# Reading a nanobody interface on a Vibrio DUF1840 protein, one edit at a time

The landmark of this binding site is a phenylalanine on a strand of the target, a broad aromatic side chain that two neighboring binder residues press against. The target is a DUF1840 domain-containing protein from Vibrio, and the sequence used here may be only one domain of it. The binder is a nanobody, a single antibody domain that makes contact mainly through three loops, CDR1, CDR2 and CDR3. Everything below, poses and binding outcomes alike, is a computed estimate drawn from predicted interfaces; none of it has been measured.

Target sequence: MLVKFSCKSYSNIIMFHDIASHMLKMMGQSTNIPGVIEAEDVPSALEHLQQSLKHESDLPEIESFEDDEDVMGNAVSLKNRALPLIELLSAASRDKCDVMWDKE

Starting nanobody: QVQLQESGGGLVQAGGSLRLSCTASGRISSSYIMGWFRQAPGKDREFVAAILWGSGRADNAGSVKGRFTISRDNAKNTVYLQMNSLKPEDTAVYYCAAVKNSPAISATFIDYWGQGTQVTVSS

Predicted structure:
């Protein structure tokens, strides 16, 4: 199942349900689908996401390079994995828009 | 560096079927999402389907659910879009897309685009 994140001021972000649920938890949100973050709460959700990402970065690197190429890419890409959602939340925060997610 | 080349577009009658292919030149690793977007005249590019290259996990947009299927062939470095029960509103240029090291696909976060292949569905 694909989940679509949307707001008025940014392109839709589409991801698989399990990844979307993980991101929602990192944003401090319910993992129920569909859902909404009202515009006034978007800055707080963005901050939660960024703090959650910093916390995961600060953990000792699990030896991801022992596995395959994907695991090594994941160590570098962990920050990049959230970048599309960070940009959507940032745009919504600037423009004071609700952020919604639903089944694609 | 990856280059994407689509093929299989053309003219088809409503209710018909067509299969698009997208062959990648270069390395496609398990960290890639491959997908299809389409653009009708005067509209923005619309998401159609996505597949995780590593696992083969795939799904499509609700608007084409039950009619379109994305798949891949690792050995041929190729992604397919099987389009069944075609409707005139499916008329568009179809673009193959690839993004690496991302959990998400979006028209603004695509690393590689194909040049597109025209699909025209006549009534």

Residues are numbered sequentially along each chain shown, not by an antibody scheme. The landmark is target Phe16. In the starting model, binder Leu52 and Arg57, both in CDR2, pack on it, and Arg57 also forms a salt bridge with target Asp18. Nearby, the side chain of binder Asp59 hydrogen-bonds to the backbone of target Met1. CDR3 runs along the target strand, where Ile105 pairs backbone to backbone with target Ile14, and Phe109 reaches target Tyr10, Ile13, Pro84 and Glu87. Framework residue Phe47 covers target Leu2, Ile14 and Glu104.

Each step below tries one edit on the running best, the strongest predicted design so far. An edit is kept only if the prediction improves.

## The Phe16 patch and the CDR1 rim

The first step edits CDR2, at the residue facing Phe16. It is Leu52Phe that is being evaluated, and the resulting binder is predicted to be looser than the running best, so the starting design stays in place. Leu52 packs on target Phe16, and so does Phe52. Elsewhere, binder Thr108 gains a hydrogen bond to target Ser11. The contacts do not show a loss, but the larger, rigid ring may be harder to accommodate here than leucine.

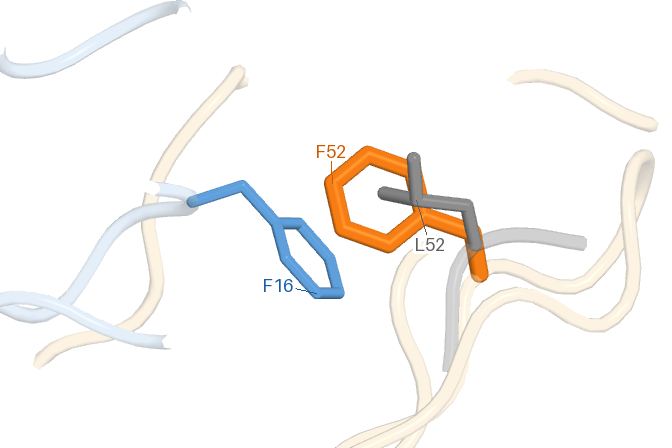
Close-up of Leu52Phe, with the old side chain in gray, the new one in orange and target Phe16 in blue. The close-ups each come from a single predicted structure, whose polar contacts are dashed; the description keeps to bonds found in a majority of the models.

The next step moves to CDR1, at the rim of the site. The short version for Ser29Leu: likely no change, and the edit is not kept. Ser29 only grazes target Glu69, and Leu29 only grazes target Asp68. A greasy side chain probably gains little beside acidic residues, and the serine has little contact to lose.

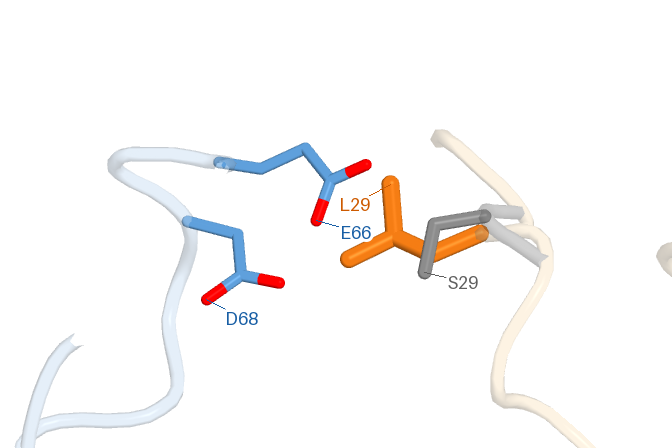
Close-up of Ser29Leu, with target Glu66 and Asp68 shown.

Two positions along the same loop comes Ser31Val. The variant behaves, in the model, as a binder equivalent to the running best, which stays unchanged. Ser31 lightly touches target Asp70, while Val31 has no lasting contact with the target. The whole pose shifts: Ala104 of the binder now packs on target Pro84, and binder Ala61 leaves target Glu104. With one contact gained and another lost, the exchange may roughly balance.

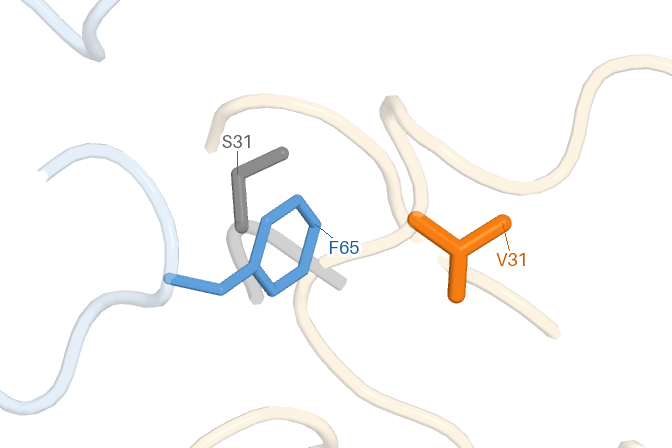
Close-up of Ser31Val, with target Phe65 shown.

## The Met1 edge and the CDR3 loop

Asp59, at the end of CDR2, is the next position. Picture the target bound by the Asp59Asn variant, which is predicted to associate far less readily than the running best; the edit is dropped. Asp59 packs on target Leu2 and hydrogen-bonds through its side chain to the backbone of Met1. Asn59 keeps the packing but not the hydrogen bond. That loss, along with the loss of negative charge, may contribute, though the contacts alone do not settle why the predicted drop is so large.

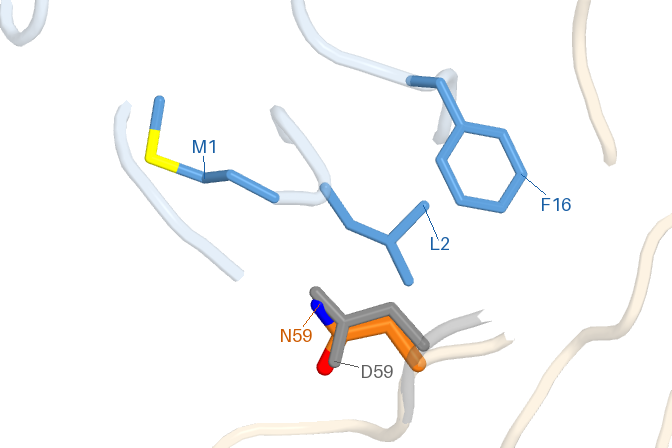
Close-up of Asp59Asn, with target Met1, Leu2 and Phe16 shown.

Attention turns to CDR3. Computationally, the binder carrying Asn101Asp binds comparably to the running best, so nothing is carried forward. Asn101 brushes target Arg81. In a shifted pose, Asp101 brushes Met72 and Asn80 instead. The new negative charge finds no basic partner there, which plausibly leaves it with nothing to gain.

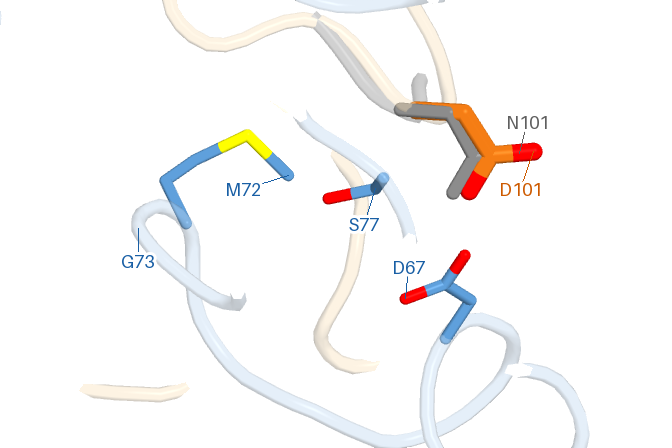
Close-up of Asn101Asp, with target Asp67, Met72, Gly73 and Ser77 shown.

Further along CDR3, the edit trims a side chain to a single hydrogen. It is Ala104Gly that is being evaluated, and the resulting binder is predicted to be tighter than the running best; it becomes the new running best. Ala104 packs on target Met15, whereas Gly104 touches Ile14 and Met15 only lightly. Next door, binder Pro103 gains packing on Met15 but gives up Ile19. Binder Ile105 loses its packing on Ile14, and Phe109 loses Tyr10. This tally does not explain a gain. One possibility is that the smaller residue lets the loop settle more comfortably.

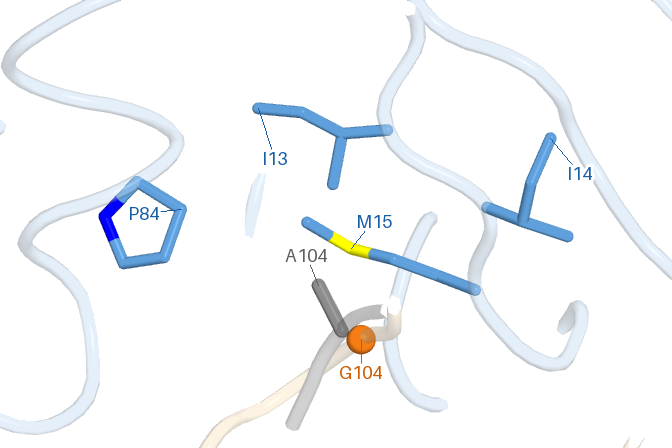
Close-up of Ala104Gly, with target Ile13, Ile14, Met15 and Pro84 shown.

## Back to Phe16, with the edge of CDR3

With Gly104 in place, the aromatic edit at position 52 is tried again. The short version for Leu52Phe: likely much worse binding, and the running best stays. Leu52 packs on target Phe16; Phe52 packs on Phe16, Ile19 and Glu63. More neighbors do not bring a better prediction here. The likeliest reading is again that the ring is too bulky for the space.

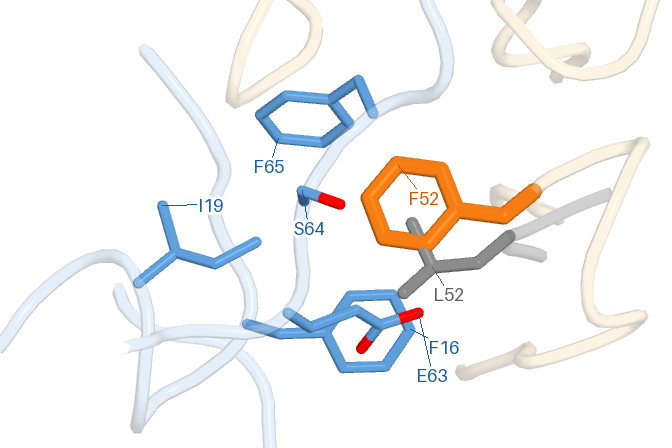
Close-up of Leu52Phe on the Gly104 background, with target Phe16, Ile19, Glu63, Ser64 and Phe65 shown.

At the far side of CDR3 sits Thr108. Variant Thr108Ala behaves, by prediction, as a binder equivalent to the running best and is not adopted. Thr108 packs on target Ser11, and the shorter Ala108 merely skims it. The contact is small to begin with, so losing most of it probably costs little.

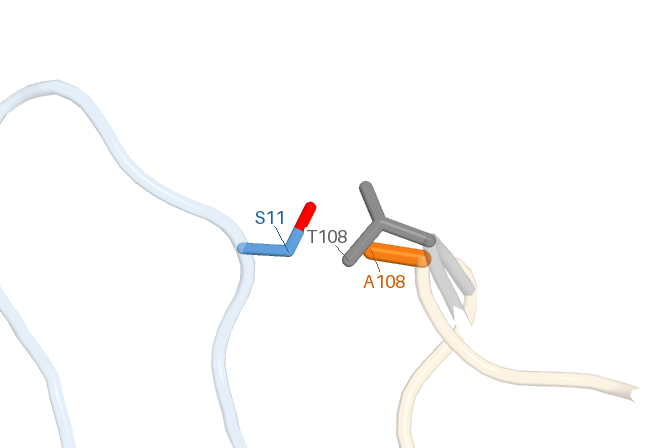
Close-up of Thr108Ala, with target Ser11 shown.

Position 52 now receives a branched side chain. Consider the target bound by the Leu52Ile variant, which is expected to associate as readily as the running best; leucine remains. Both side chains pack on target Phe16, and binder Ile105 also regains packing on Ile14. Isoleucine is about as large and as greasy as leucine, which fits the unchanged prediction.

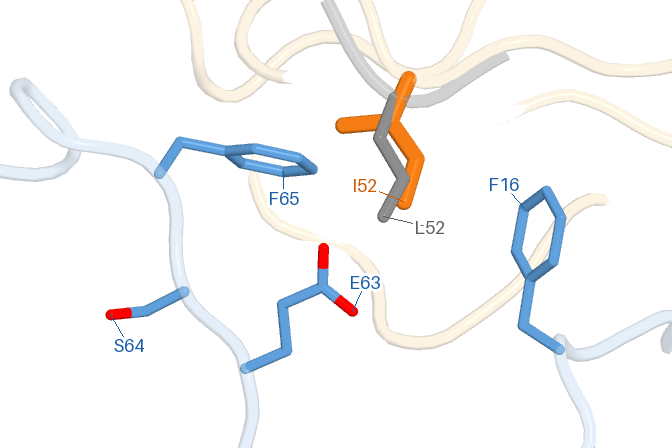
Close-up of Leu52Ile, with target Phe16, Glu63, Ser64 and Phe65 shown.

Elsewhere in CDR2 is Ser55. Computationally, the binder carrying Ser55Asn binds comparably to the running best, which is left as it was. Neither Ser55 nor Asn55 holds a steady contact with the target. The longer polar side chain seems to find no partner, so there is little reason to expect a change.

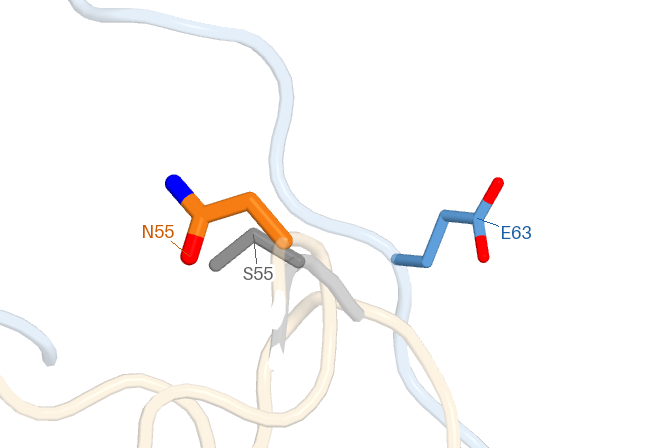
Close-up of Ser55Asn, with target Glu63 shown.

Position 52 comes up once more, this time with a charge. It is Leu52Glu that is being evaluated, and the resulting binder is predicted to be as tight as the running best, so leucine is kept. Glu52 still packs on target Phe16, as Leu52 does. The flexible chain of glutamate may cover the ring well enough that a greasy tip is not essential.

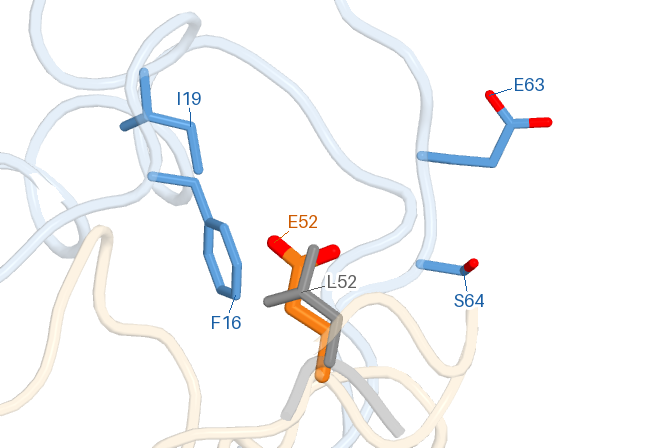
Close-up of Leu52Glu, with target Phe16, Ile19, Glu63 and Ser64 shown.

## The acidic loop and the Met1 edge

CDR1 faces a target loop rich in aspartate and glutamate. The short version for Ser30Asp: likely no change, and serine stays. Ser30 makes slight contact with target Ser64 and Asp67; Asp30 makes no steady contact. Like charges repel, so aspartate is poorly matched to this loop, but the serine contact it replaces is slight.

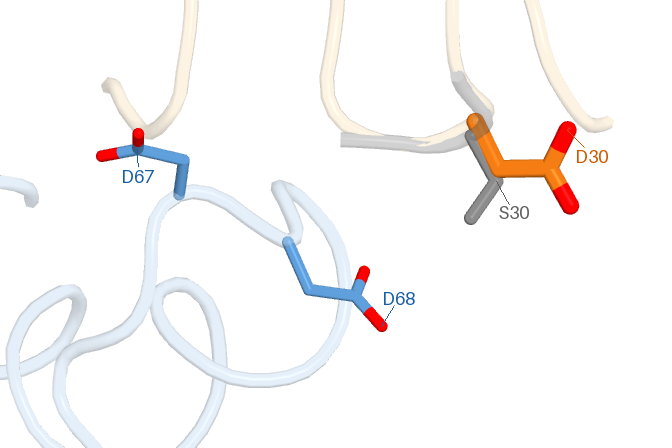
Close-up of Ser30Asp, with target Asp67 and Asp68 shown.

Back at the end of CDR2, a greasy residue is put in place of an acidic one. Variant Asp59Ile behaves, in the prediction, as a severely compromised binder, and the running best stands. Asp59 packs on target Leu2 and hydrogen-bonds to the backbone of Met1. For Ile59 the model gives no placement reliable enough to read contacts from. Isoleucine cannot make that side-chain hydrogen bond, which may be part of the problem.

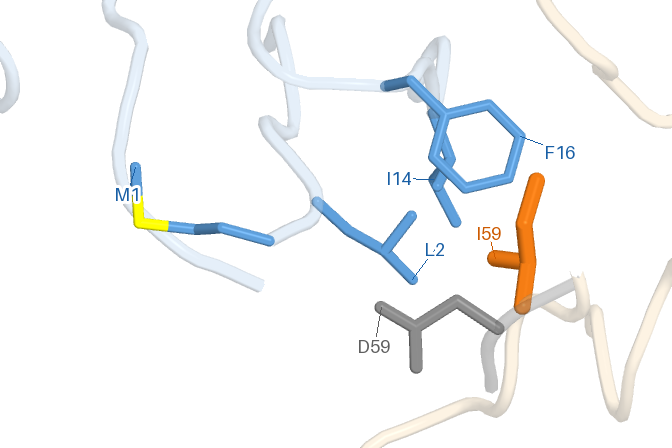
Close-up of Asp59Ile, with target Met1, Leu2, Ile14 and Phe16 shown.

The same position is then emptied. Take the target bound by the Asp59Gly variant, which is predicted to associate as readily as the running best; aspartate nevertheless stays. Gly59 has no side chain to reach Met1, and it only brushes target Leu2 and Phe16. Losing the hydrogen bond therefore cannot by itself account for the poor predictions with asparagine and isoleucine. Perhaps a side chain that fills this space without suiting it is worse than none.

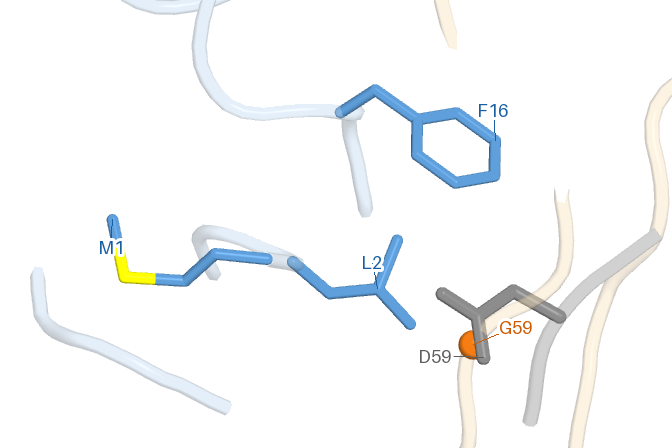
Close-up of Asp59Gly, with target Met1, Leu2 and Phe16 shown.

CDR1 now offers the acidic loop a positive charge. Computationally, the binder carrying Ser29Lys binds comparably to the running best, and serine is retained. Ser29 packs on target Asp70. Lys29 packs on Asp67 and Asp68, forms a salt bridge with Asp68 and hydrogen-bonds to the backbone of Asp67. Binder Arg57 also gains a salt bridge with Glu61, while binder Asn101 packs on Phe65 and hydrogen-bonds to Asp68. The charges match well, but pulling charged groups away from water has a cost that may cancel the benefit.

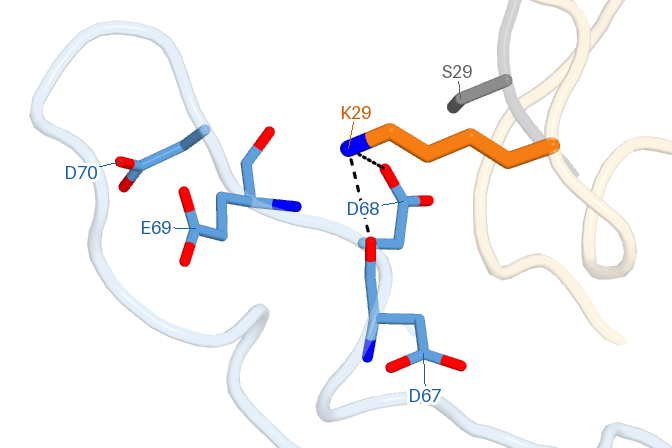
Close-up of Ser29Lys, with target Asp67, Asp68, Glu69 and Asp70 shown.

## The helical face beneath CDR3

Phe109 lies near the end of CDR3, against a target helix. It is Phe109Met that is being evaluated, and the resulting binder is predicted to be looser than the running best, so phenylalanine stays. Phe109 packs on target Leu83, Pro84 and Glu87, whereas Met109 keeps only Pro84. The slimmer, non-aromatic side chain probably covers less of this surface.

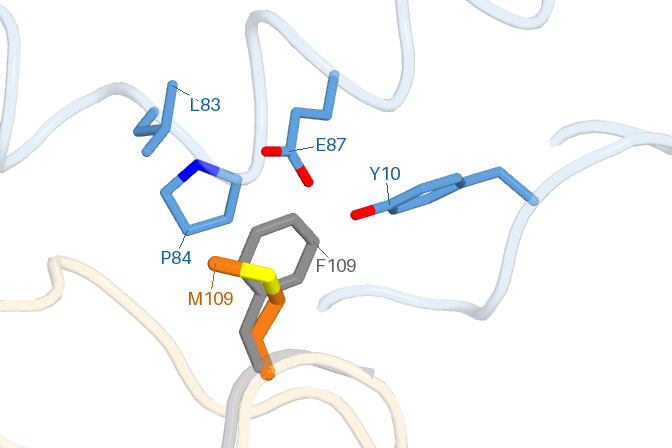
Close-up of Phe109Met, with target Tyr10, Leu83, Pro84 and Glu87 shown.

Beside Gly104, the edit replaces a rigid residue with a flexible one. The short version for Pro103Leu: likely better binding, and this variant becomes the new running best. Pro103 packs on target Met15, Met23, Arg81 and Ala82. Leu103 gives up Met15 but packs on Ile19, Met23, Leu59, Leu78, Arg81 and Ala82, and pairs backbone to backbone with Arg81. Elsewhere, binder Arg27 gains a salt bridge with Asp67, and Ile105 packs on Ile14. Leucine's greasy, flexible side chain suits this largely hydrophobic patch, a likely source of the gain.

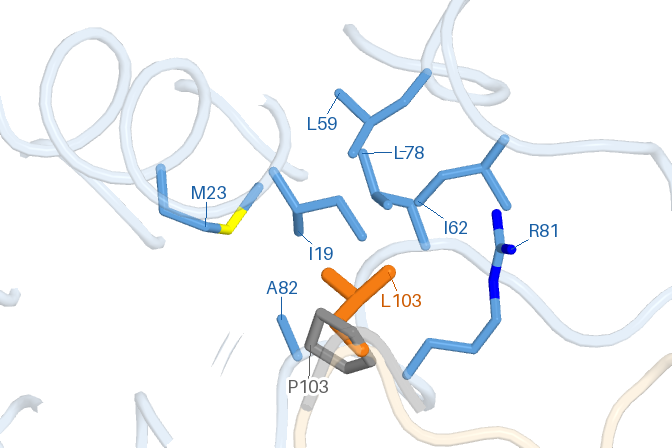
Close-up of Pro103Leu, with target Ile19, Met23, Leu59, Ile62, Leu78, Arg81 and Ala82 shown.

Thr108 then gives way to a greasier residue of similar size. Variant Thr108Val behaves, as modelled, as a binder equivalent to the running best, and threonine is kept. Thr108 packs on target Ser11; Val108 packs on both Tyr10 and Ser11. Meanwhile the salt bridge between binder Arg27 and target Asp67 disappears. The small gain in packing may be offset by that loss.

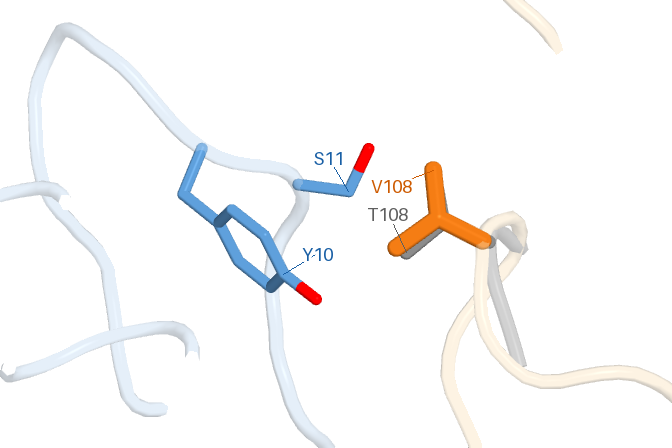
Close-up of Thr108Val, with target Tyr10 and Ser11 shown.

The overall best is therefore the starting nanobody with Ala104Gly and Pro103Leu, predicted to bind far better than the start.

Final nanobody: QVQLQESGGGLVQAGGSLRLSCTASGRISSSYIMGWFRQAPGKDREFVAAILWGSGRADNAGSVKGRFTISRDNAKNTVYLQMNSLKPEDTAVYYCAAVKNSLGISATFIDYWGQGTQVTVSS

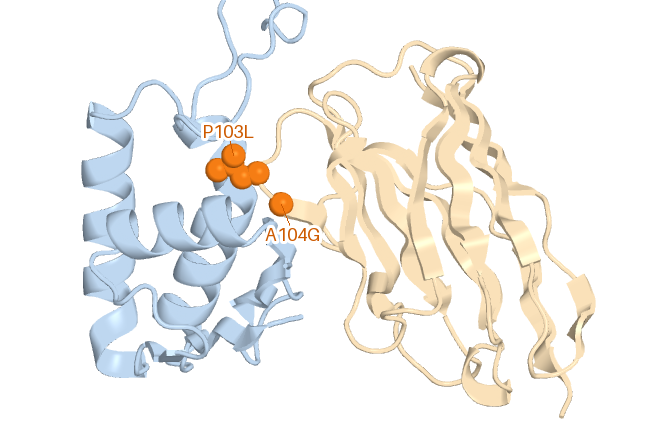
The whole final complex, with the target in pale blue, the binder in pale orange and the side chains that differ from the start as orange spheres.

## What this target wants from a binder

The predictions favor a CDR3 that sits closely on the target's strand and helices. At position 103, a flexible hydrophobic side chain is favored over proline, because it can reach the patch formed by Ile19, Met23, Leu59, Leu78 and Ala82. At 104, glycine is favored over alanine, though the contacts do not show why. At 109, the broad aromatic ring of phenylalanine is favored over methionine against Pro84 and Glu87.

Facing Phe16, position 52 accepts leucine, isoleucine or glutamate in the predictions, so greasiness is not the deciding feature there. Phenylalanine is the choice to avoid, having fared poorly on both backgrounds. At 59, keep aspartate, which reaches the Met1 backbone. Glycine also appears tolerable, while asparagine and isoleucine are predicted to be costly. Asparagine was tried before Gly104 arrived and glycine after, so that comparison is not perfectly clean.

The rim is more forgiving. The edits tried at 29, 30, 31, 55, 101 and 108 leave predicted binding about the same, and even a well-matched lysine facing the acidic loop brings no predicted gain. New contacts at the edge are thus a weak guide to improvement. Phe47, Arg57, Ile105 and Ser106 also make contacts in the final model, with Arg57 bridging to Asp18 and Ile105 pairing with Ile14. They were never varied, so their importance is plausible but untested even by prediction.